User: I'm looking at a nanobody against methylated-DNA–protein-cysteine S-methyltransferase. The site poses a chemical problem: small nonpolar side chains sit among lysine, arginine, glutamate and polar groups, so a binder has to fill greasy gaps without stranding charge. These are the two sequences.
Target: MQKRKKNLRMRTQGEFSKRRITSFEQKVYEAVKSIPRGETRTYKQIAQAIGRPNAFRAVGTALGKNPDLKKIPCHRVVRSDGKVGGYRFGEKRKRKLLLGEGAVPRED
Starting nanobody, the first baseline: QVQLQESGGGLVQAGGSLRLSCAASGSISRFFSYTWYRQAPGKQREWVATMFNTGAAFYASSVEGRFTLSRDNAKNTVYLQMNSLKPEDTAVYYCNLGQGSSEYWGQGTQVTVSS

Structure prediction before any mutation:
């Protein structure tokens, strides 16, 4: 849904093309690609690794927008409190994927 | 456990170059991230650059285009090539390698850039 302000003529690339990946999002996706099958990282660990240690909620938002679930294994990113966290296809599916990979969806 | 030792720091004139090394006591091929930080006296530690095990590297805006992060798994060493150095780059540089819930730090190497 496009918002339009009165008296403004705005054009965004998103109205006519695929979403652009921001620099922040690109860093998040590259970090997540690095997580081996059978392992997990926390949102905080991802945020720290890309030089934005306080941006762990923004990491979650970026993973929700994951442009390629086959190449970017966002299901391997979990909460630091041991909970699985959100996933595009639900937490039950995320847990099933992690178990199938031999990953324990909590710390250490 | 992996121990890290940075080297290659020193005094250099503005515009000059230095190559920092971070030598590990064991294999570095399985780390999640390979990161450099720096800290000037009295300031907070600043993120400089990270490379992921995919080879993709990202840089702080203050150093992008001037610094290049690389590694040599056979030598168990991470490098930071620093070109076009500025006095503002003066700091102790730290190597940080991350794996799972663990991270490893070196003790740092001093870089001083004179004007």
């Amino acid at each position: 849904m496009q918002k339009r302000k009165k008296n403004l003529r705005m054009r965004t690339q998103g109205e006519f093309s695929k979403r652009r990946i921001t620099s922040f999002e690109q860093k998040v996706y590259e970090a997540v690609k690095s997580i081996p099958r059978g392992e997990t990282r926390t949102y905080k660990q991802i945020a720290q690794a890309i030089g934005r240690p306080n941006a762990f909620r923004a990491v979650g938002t970026a993973l929700g927008k994951n442009p390629d679930l086959k190449k970017i294994p966002c299901h391997r990113v979990v909460r630091s409190d041991g909970k699985v966290g959100g996933y595009r296809f639900g937490e039950k599916r995320k847990r099933k994927l992690l178990l199938g990979e031999g990953a324990v969806p909590r710390e250490d | 456990q992996v121990q890290l030792q940075e080297s290659g720091g020193g005094l250099v004139q503005a515009g000059g170059s230095l190559r920092l090394s971070c030598a590990a006591s064991g294999s570095i091929s399985r780390f999640f991230s390979y990161t450099w930080y720096r800290q000037a006296p009295g300031k907070q530690r600043e993120w400089v650059a990270t490379m992921f095990n995919t080879g993709a590297a990202f840089y702080a805006s203050s150093v992008e285009g001037r610094f290049t992060l690389s590694r040599d798994n056979a030598k168990n060493t991470v490098y930071l090539q620093m070109n076009s150095l500025k006095p503002e780059d003066t700091a102790v540089y730290y190597c940080n390698l991350g794996q799972g819930s663990s991270e490893y730090w070196g003790q740092g190497t001093q870089v001083t850039v004179s004007s």
What does the binder already do there?

Expert: In the model, binder F32 in CDR1 lies over target A31, S34, I35, R41, I46 and A49. In CDR2, binder F52 covers E30, A31, A49 and I50, while binder F58 rests on K27 and E30. Binder T50 hydrogen-bonds through its side chain to the backbone of target A49. All structures here are modelled, and whether an edit strengthens, weakens or preserves binding is likewise a computed judgement, not a measurement.

User: Start with F52 in CDR2. What does F52L do?

Expert: The modelled interface deteriorates plainly with F52L, so F52 stays. The phenylalanine touches target E30, A31, A49 and I50; the leucine keeps only A31. Binder F32 also loses A31 and I35, although F58 gains I50. A likely reason is that leucine, smaller and without a flat ring, covers less of this surface.

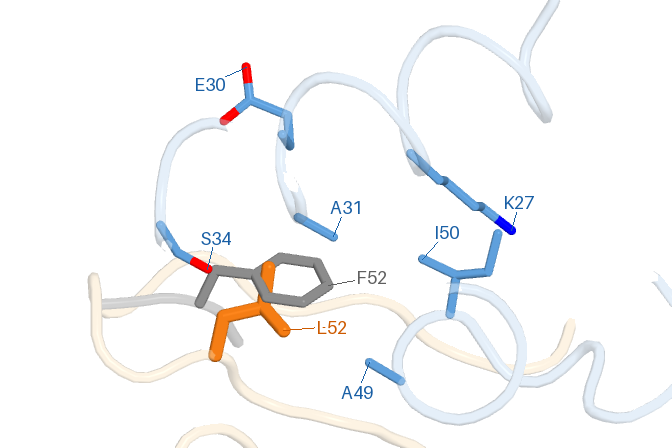
Binder edit F52L beside target E30, A31, A49 and I50, with the old side chain gray, the new one orange and the target's residues blue. The close-ups each come from a single predicted structure, whose polar contacts are dashed; a bond that most other predictions lack is treated as absent in the text.

User: Next, F58 at the far end of CDR2, over target K27 and E30. What about F58N?

Expert: With F58N the modelled interface deteriorates sharply, and the baseline is unchanged. The mutant isn't placed reliably on the target, so its new contacts can't be read. What is replaced is a ring resting on K27 and E30; a short, polar amide probably offers too little nonpolar surface in its place.

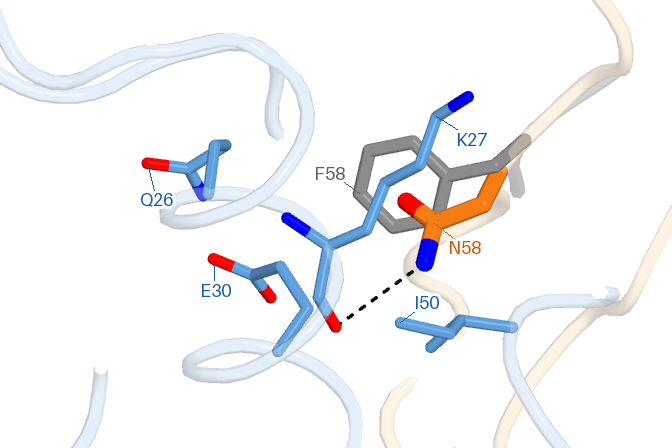
Binder edit F58N near target Q26, K27, E30 and I50.

User: And a charged side chain there, F58E?

Expert: F58E also brings a large deterioration in the modelled interface, and F58 is kept. Again the mutant has no dependable placement. Glutamate could in principle attract target K27, but target E30 is there too, and like charges repel. That may be part of the cost, along with losing the ring.

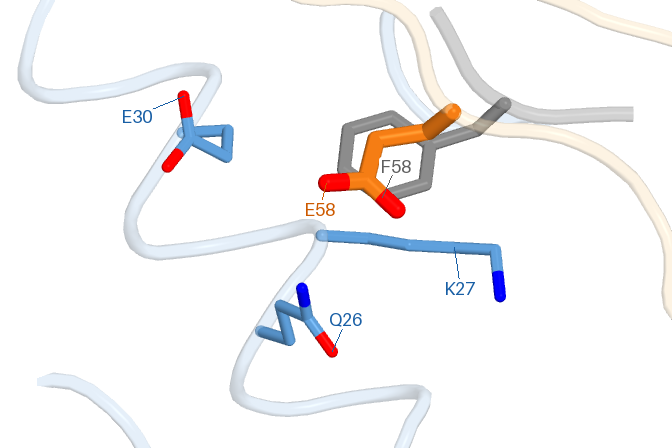
Binder edit F58E near target Q26, K27 and E30.

User: Turn to CDR1. F32 touches six target residues. What does F32L do?

Expert: The modelled interface deteriorates by a wide margin with F32L, so the baseline keeps F32. That phenylalanine spans target A31, S34, I35, R41, I46 and A49, while the leucine mutant can't be positioned with confidence. Leucine is still greasy, so the loss of the aromatic ring is the likelier problem.

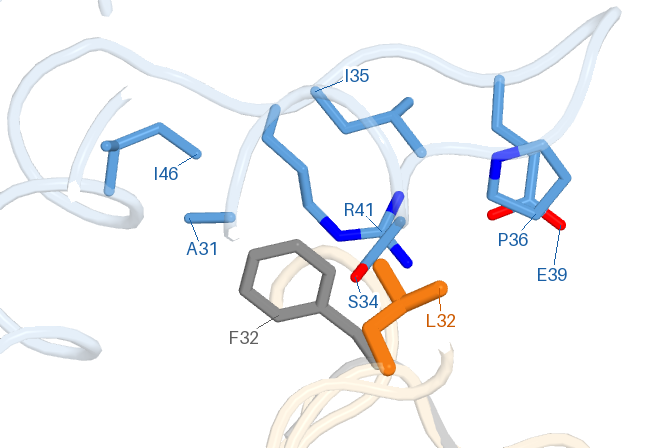
Binder edit F32L, laid onto the earlier pose, near target A31, S34, I35, R41 and I46.

User: Now a pair in CDR3, G98S+S101N. G98 has no steady target contact, and S101 only grazes target Q45. What happens?

Expert: With G98S+S101N the modelled interface improves plainly, and both edits join the baseline. The contacts don't explain it: neither S98 nor N101 holds the target steadily, and G100 loses its backbone hydrogen bond to target Q45. Binder N53 now bonds to target S34 through its backbone instead of its side chain. Since the edits came together, neither can be credited alone.

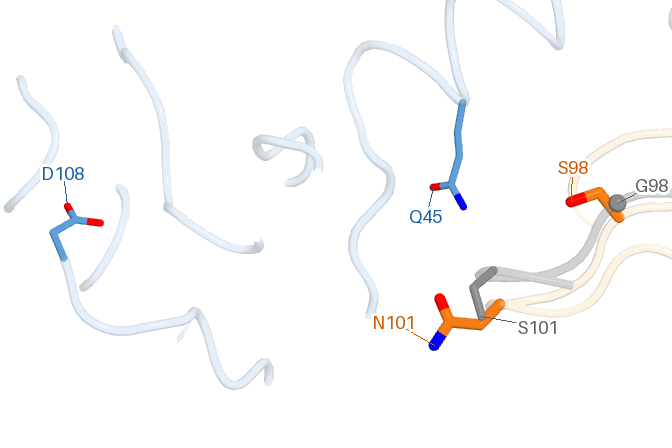
Binder edits G98S and S101N near target Q45 and D108.

User: On that new baseline, F58 also reaches target Q26. What does F32E+F58H do?

Expert: F32E+F58H makes the modelled interface deteriorate greatly, and neither edit is carried forward. Both rings are replaced at once, by an acid at 32 and a polar imidazole at 58, and no trustworthy pose results. Losing two nonpolar surfaces together is a plausible cause, but the pair can't show which edit costs more.

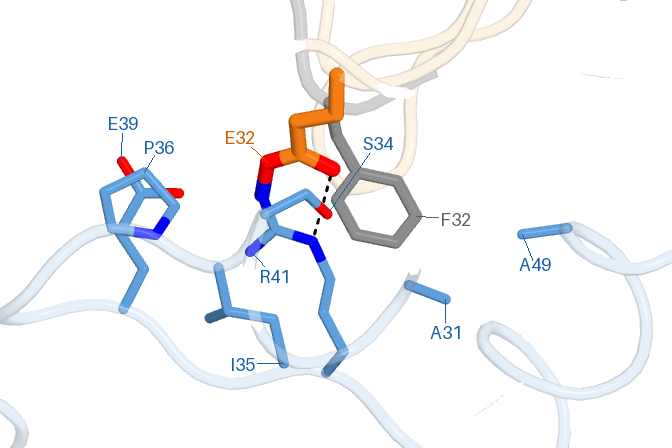
Binder edit F32E, from the pair F32E+F58H, near target A31, S34, I35, R41 and A49.

User: T50 sits in CDR2 against target A49. What about T50L?

Expert: T50L leads to a large deterioration in the modelled interface, so T50 remains. The threonine touches A49 and its side chain hydrogen-bonds to that residue's backbone. Leucine can't make that bond and leans on target I50 instead, while binder W47 gives up I50 and G51 for K27. The lost hydrogen bond probably matters more than the added greasy bulk.

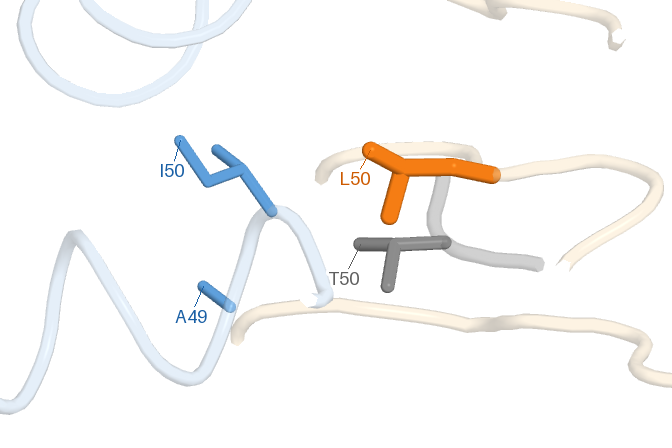
Binder edit T50L beside target A49 and I50.

User: Does F58E behave differently now that S98 and N101 are in place?

Expert: No: the modelled interface again deteriorates strongly with F58E, and F58 stays. This time the contacts are readable. E58 keeps target K27 but loses Q26 and E30, and binder T54 loses its hydrogen bond to E30. Repulsion between the new acid and E30 would fit that pattern.

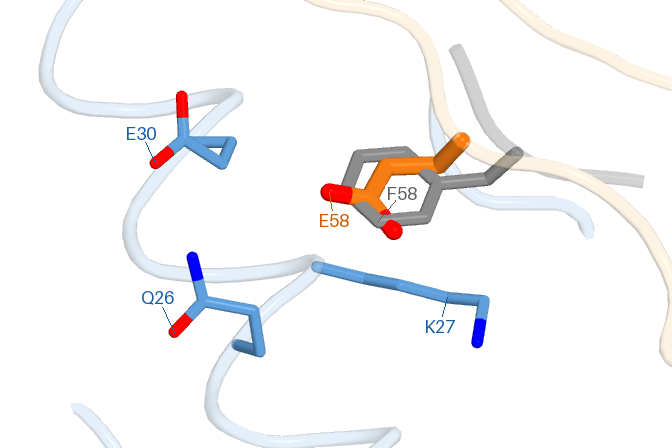
Binder edit F58E on the current baseline, near target Q26, K27 and E30.

User: What about N53K, in CDR2 beside target S34?

Expert: The modelled interface holds about level with N53K, so the edit isn't adopted. Before and after, residue 53 makes the same hydrogen bond to S34 through its own backbone. That bond doesn't depend directly on the side chain, which may be why swapping asparagine for lysine changes so little.

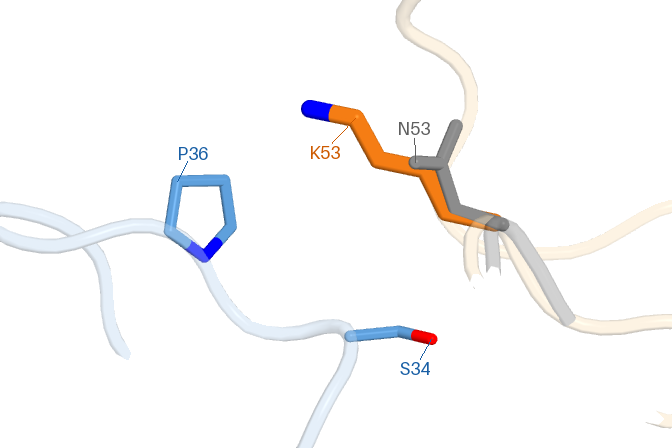
Binder edit N53K near target S34 and P36.

User: Back to position 58 with a shorter acid, F58D?

Expert: F58D causes a severe deterioration in the modelled interface, and the baseline keeps F58. The ring had covered target Q26, K27 and E30; the aspartate mutant has no pose firm enough to interpret. A small, negative side chain is probably a poor substitute for nonpolar cover, especially near E30.

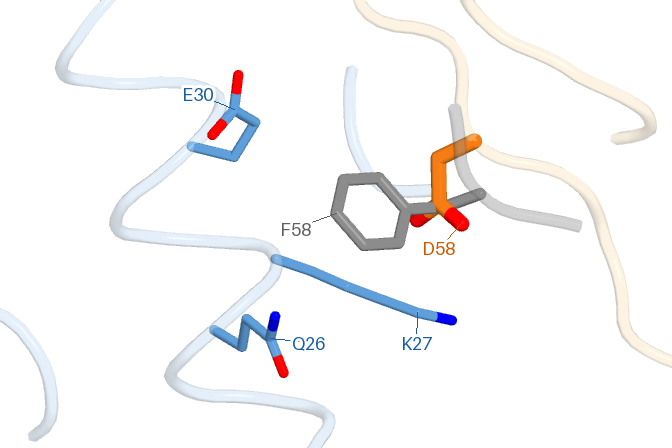
Binder edit F58D near target Q26, K27 and E30.

User: And F58D joined by an aromatic at position 50, as T50F+F58D?

Expert: The modelled interface deteriorates heavily with T50F+F58D as well, and both edits are dropped. Phenylalanine can't replace T50's side-chain hydrogen bond to the backbone of target A49, and aspartate removes the ring at 58. The complex isn't confidently placed, and T50F's own share of the damage can't be separated.

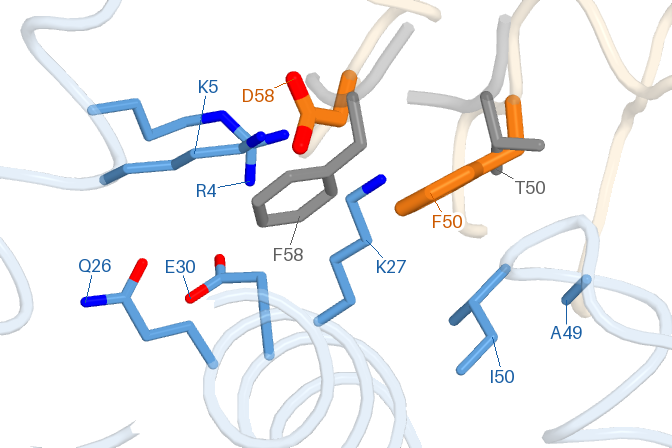
Binder edits T50F and F58D near target K27, E30, A49 and I50.

User: What does F32Y+T50L do, changing CDR1 and CDR2 together?

Expert: F32Y+T50L gives a large deterioration in the modelled interface, so F32 and T50 both stay. Y32 keeps target A31, S34, I35 and R41 and adds a side-chain hydrogen bond to A31's backbone, but loses I46. L50 merely grazes A49 and I50, without threonine's bond. T50L alone also did badly, so it may account for much of this; F32Y by itself remains unjudged.

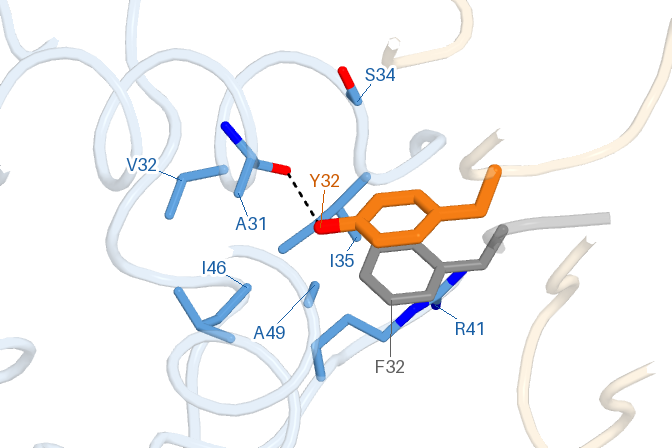
Binder edits F32Y and T50L, viewed at position 32 near target A31, S34, I35, R41, I46 and A49.

User: How about a very small side chain in CDR1, F32S?

Expert: With F32S the modelled interface deteriorates plainly, though not drastically, and F32 is retained. S32 still touches target S34 and hydrogen-bonds to R41, but contact with A31, I35 and I46 is gone. One polar bond probably doesn't repay the nonpolar cover that the ring supplied.

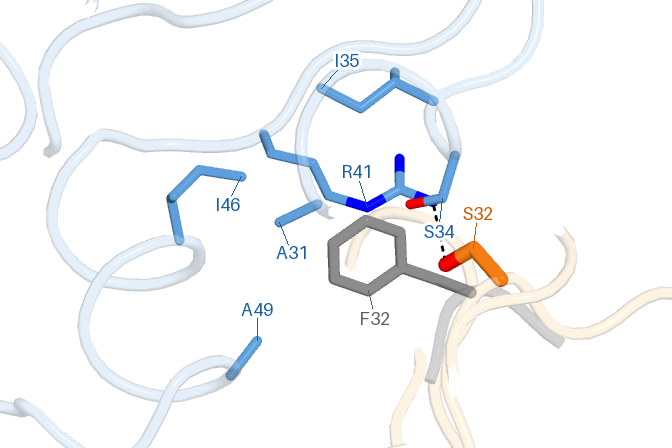
Binder edit F32S near target A31, S34, I35, R41 and I46.

User: At position 58, what does the larger aromatic in F58W do?

Expert: F58W makes the modelled interface deteriorate markedly, so the baseline stays put. W58 still covers target Q26, K27 and E30, yet binder F52 loses E30. The direct contacts don't account for so large a drop; the extra bulk may disturb its neighbors.

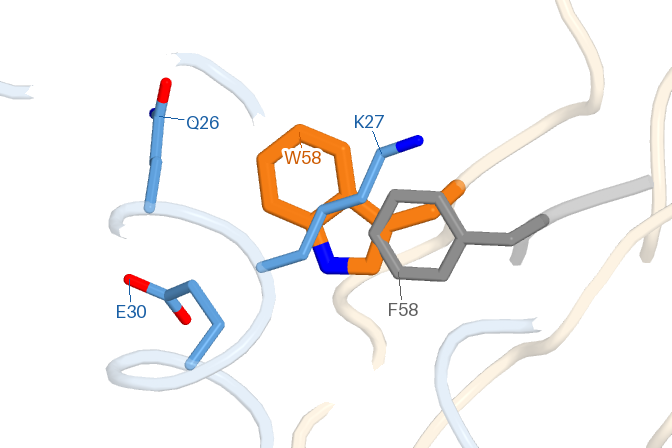
Binder edit F58W near target Q26, K27 and E30.

User: And the same larger aromatic in CDR1, F32W?

Expert: The modelled interface improves plainly with F32W, and W32 enters the baseline. It keeps target A31, S34, I35, R41 and I46, adds Q45 and A49, and hydrogen-bonds through its side chain to A31's backbone. Binder T54 does lose its bond to E30. The wider aromatic surface likely outweighs that.

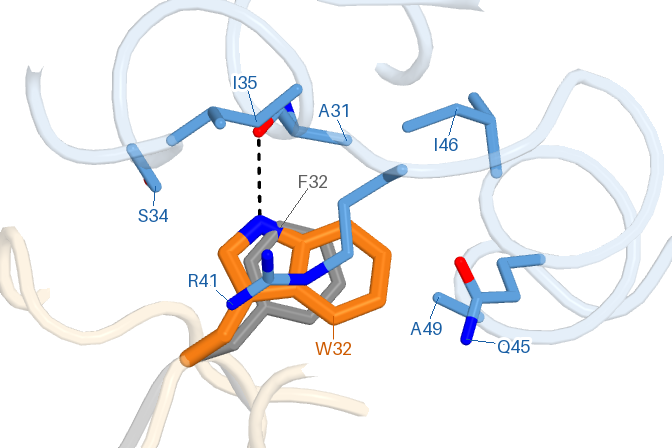
Binder edit F32W near target A31, S34, I35, R41, Q45, I46 and A49.

User: With W32 in place, what if F52 is cut back by F52A?

Expert: F52A sends the modelled interface into a large deterioration, and F52 is kept. The ring covers target A31, S34, A49 and I50, whereas the alanine mutant has no reliable pose. Alanine is probably too small to fill the space.

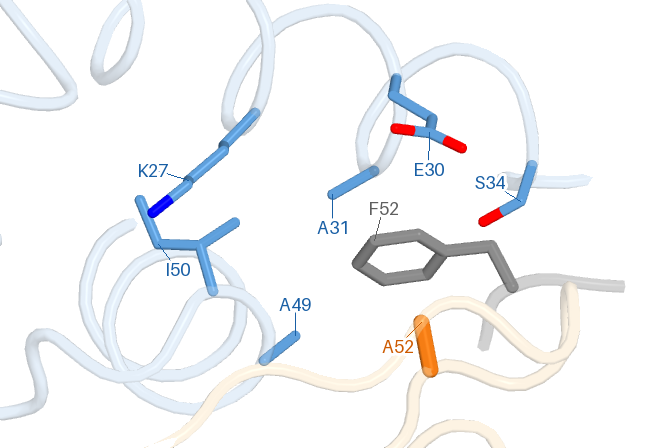
Binder edit F52A near target A31, S34, A49 and I50.

User: What about a branched, nonaromatic side chain at 58, F58I?

Expert: F58I improves the modelled interface plainly, and I58 joins the baseline. It gives up target Q26 but keeps K27 and E30 and adds I50. W32 now hydrogen-bonds to S34 rather than A31's backbone, and loses I35 and Q45. A compact greasy side chain meeting I50 is a reasonable explanation.

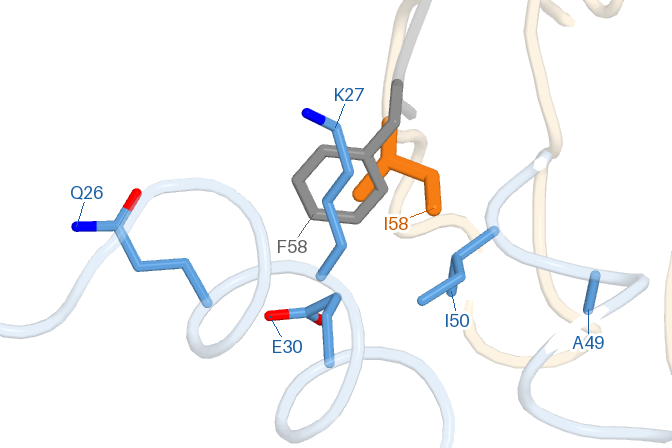
Binder edit F58I near target Q26, K27, E30 and I50.

User: Which design stands best at the end, and what does this target want from a binder?

Expert: The best is the last baseline, carrying F32W, F58I, G98S and S101N, and it is predicted to be far better than the start.
Final nanobody: QVQLQESGGGLVQAGGSLRLSCAASGSISRFWSYTWYRQAPGKQREWVATMFNTGAAIYASSVEGRFTLSRDNAKNTVYLQMNSLKPEDTAVYYCNLSQGNSEYWGQGTQVTVSS

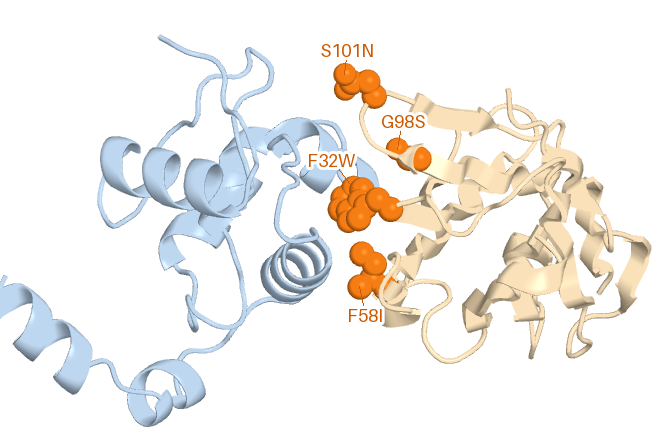
The whole final complex, with the target pale blue, the binder pale orange and the side chains that differ from the start as orange spheres.

The predictions favor a broad aromatic at binder position 32, over target A31, S34, R41, I46 and A49. Tryptophan does best; leucine and serine both lose out, and tyrosine was never tested alone.

Position 52 favors phenylalanine against target E30, A31, S34 and A49, since both smaller replacements fare worse. Position 58 favors a compact nonpolar side chain over K27, E30 and I50: isoleucine beats phenylalanine, while asparagine, either acid and bulky tryptophan are best avoided.

At position 50, the predictions favor keeping threonine, whose side chain hydrogen-bonds to the backbone of target A49; leucine loses that bond, and phenylalanine was tried only alongside F58D. Position 53 looks tolerant, at least of lysine. In CDR3, S98 and N101 are worth keeping as a pair, but their separate effects and the reason for their benefit remain open.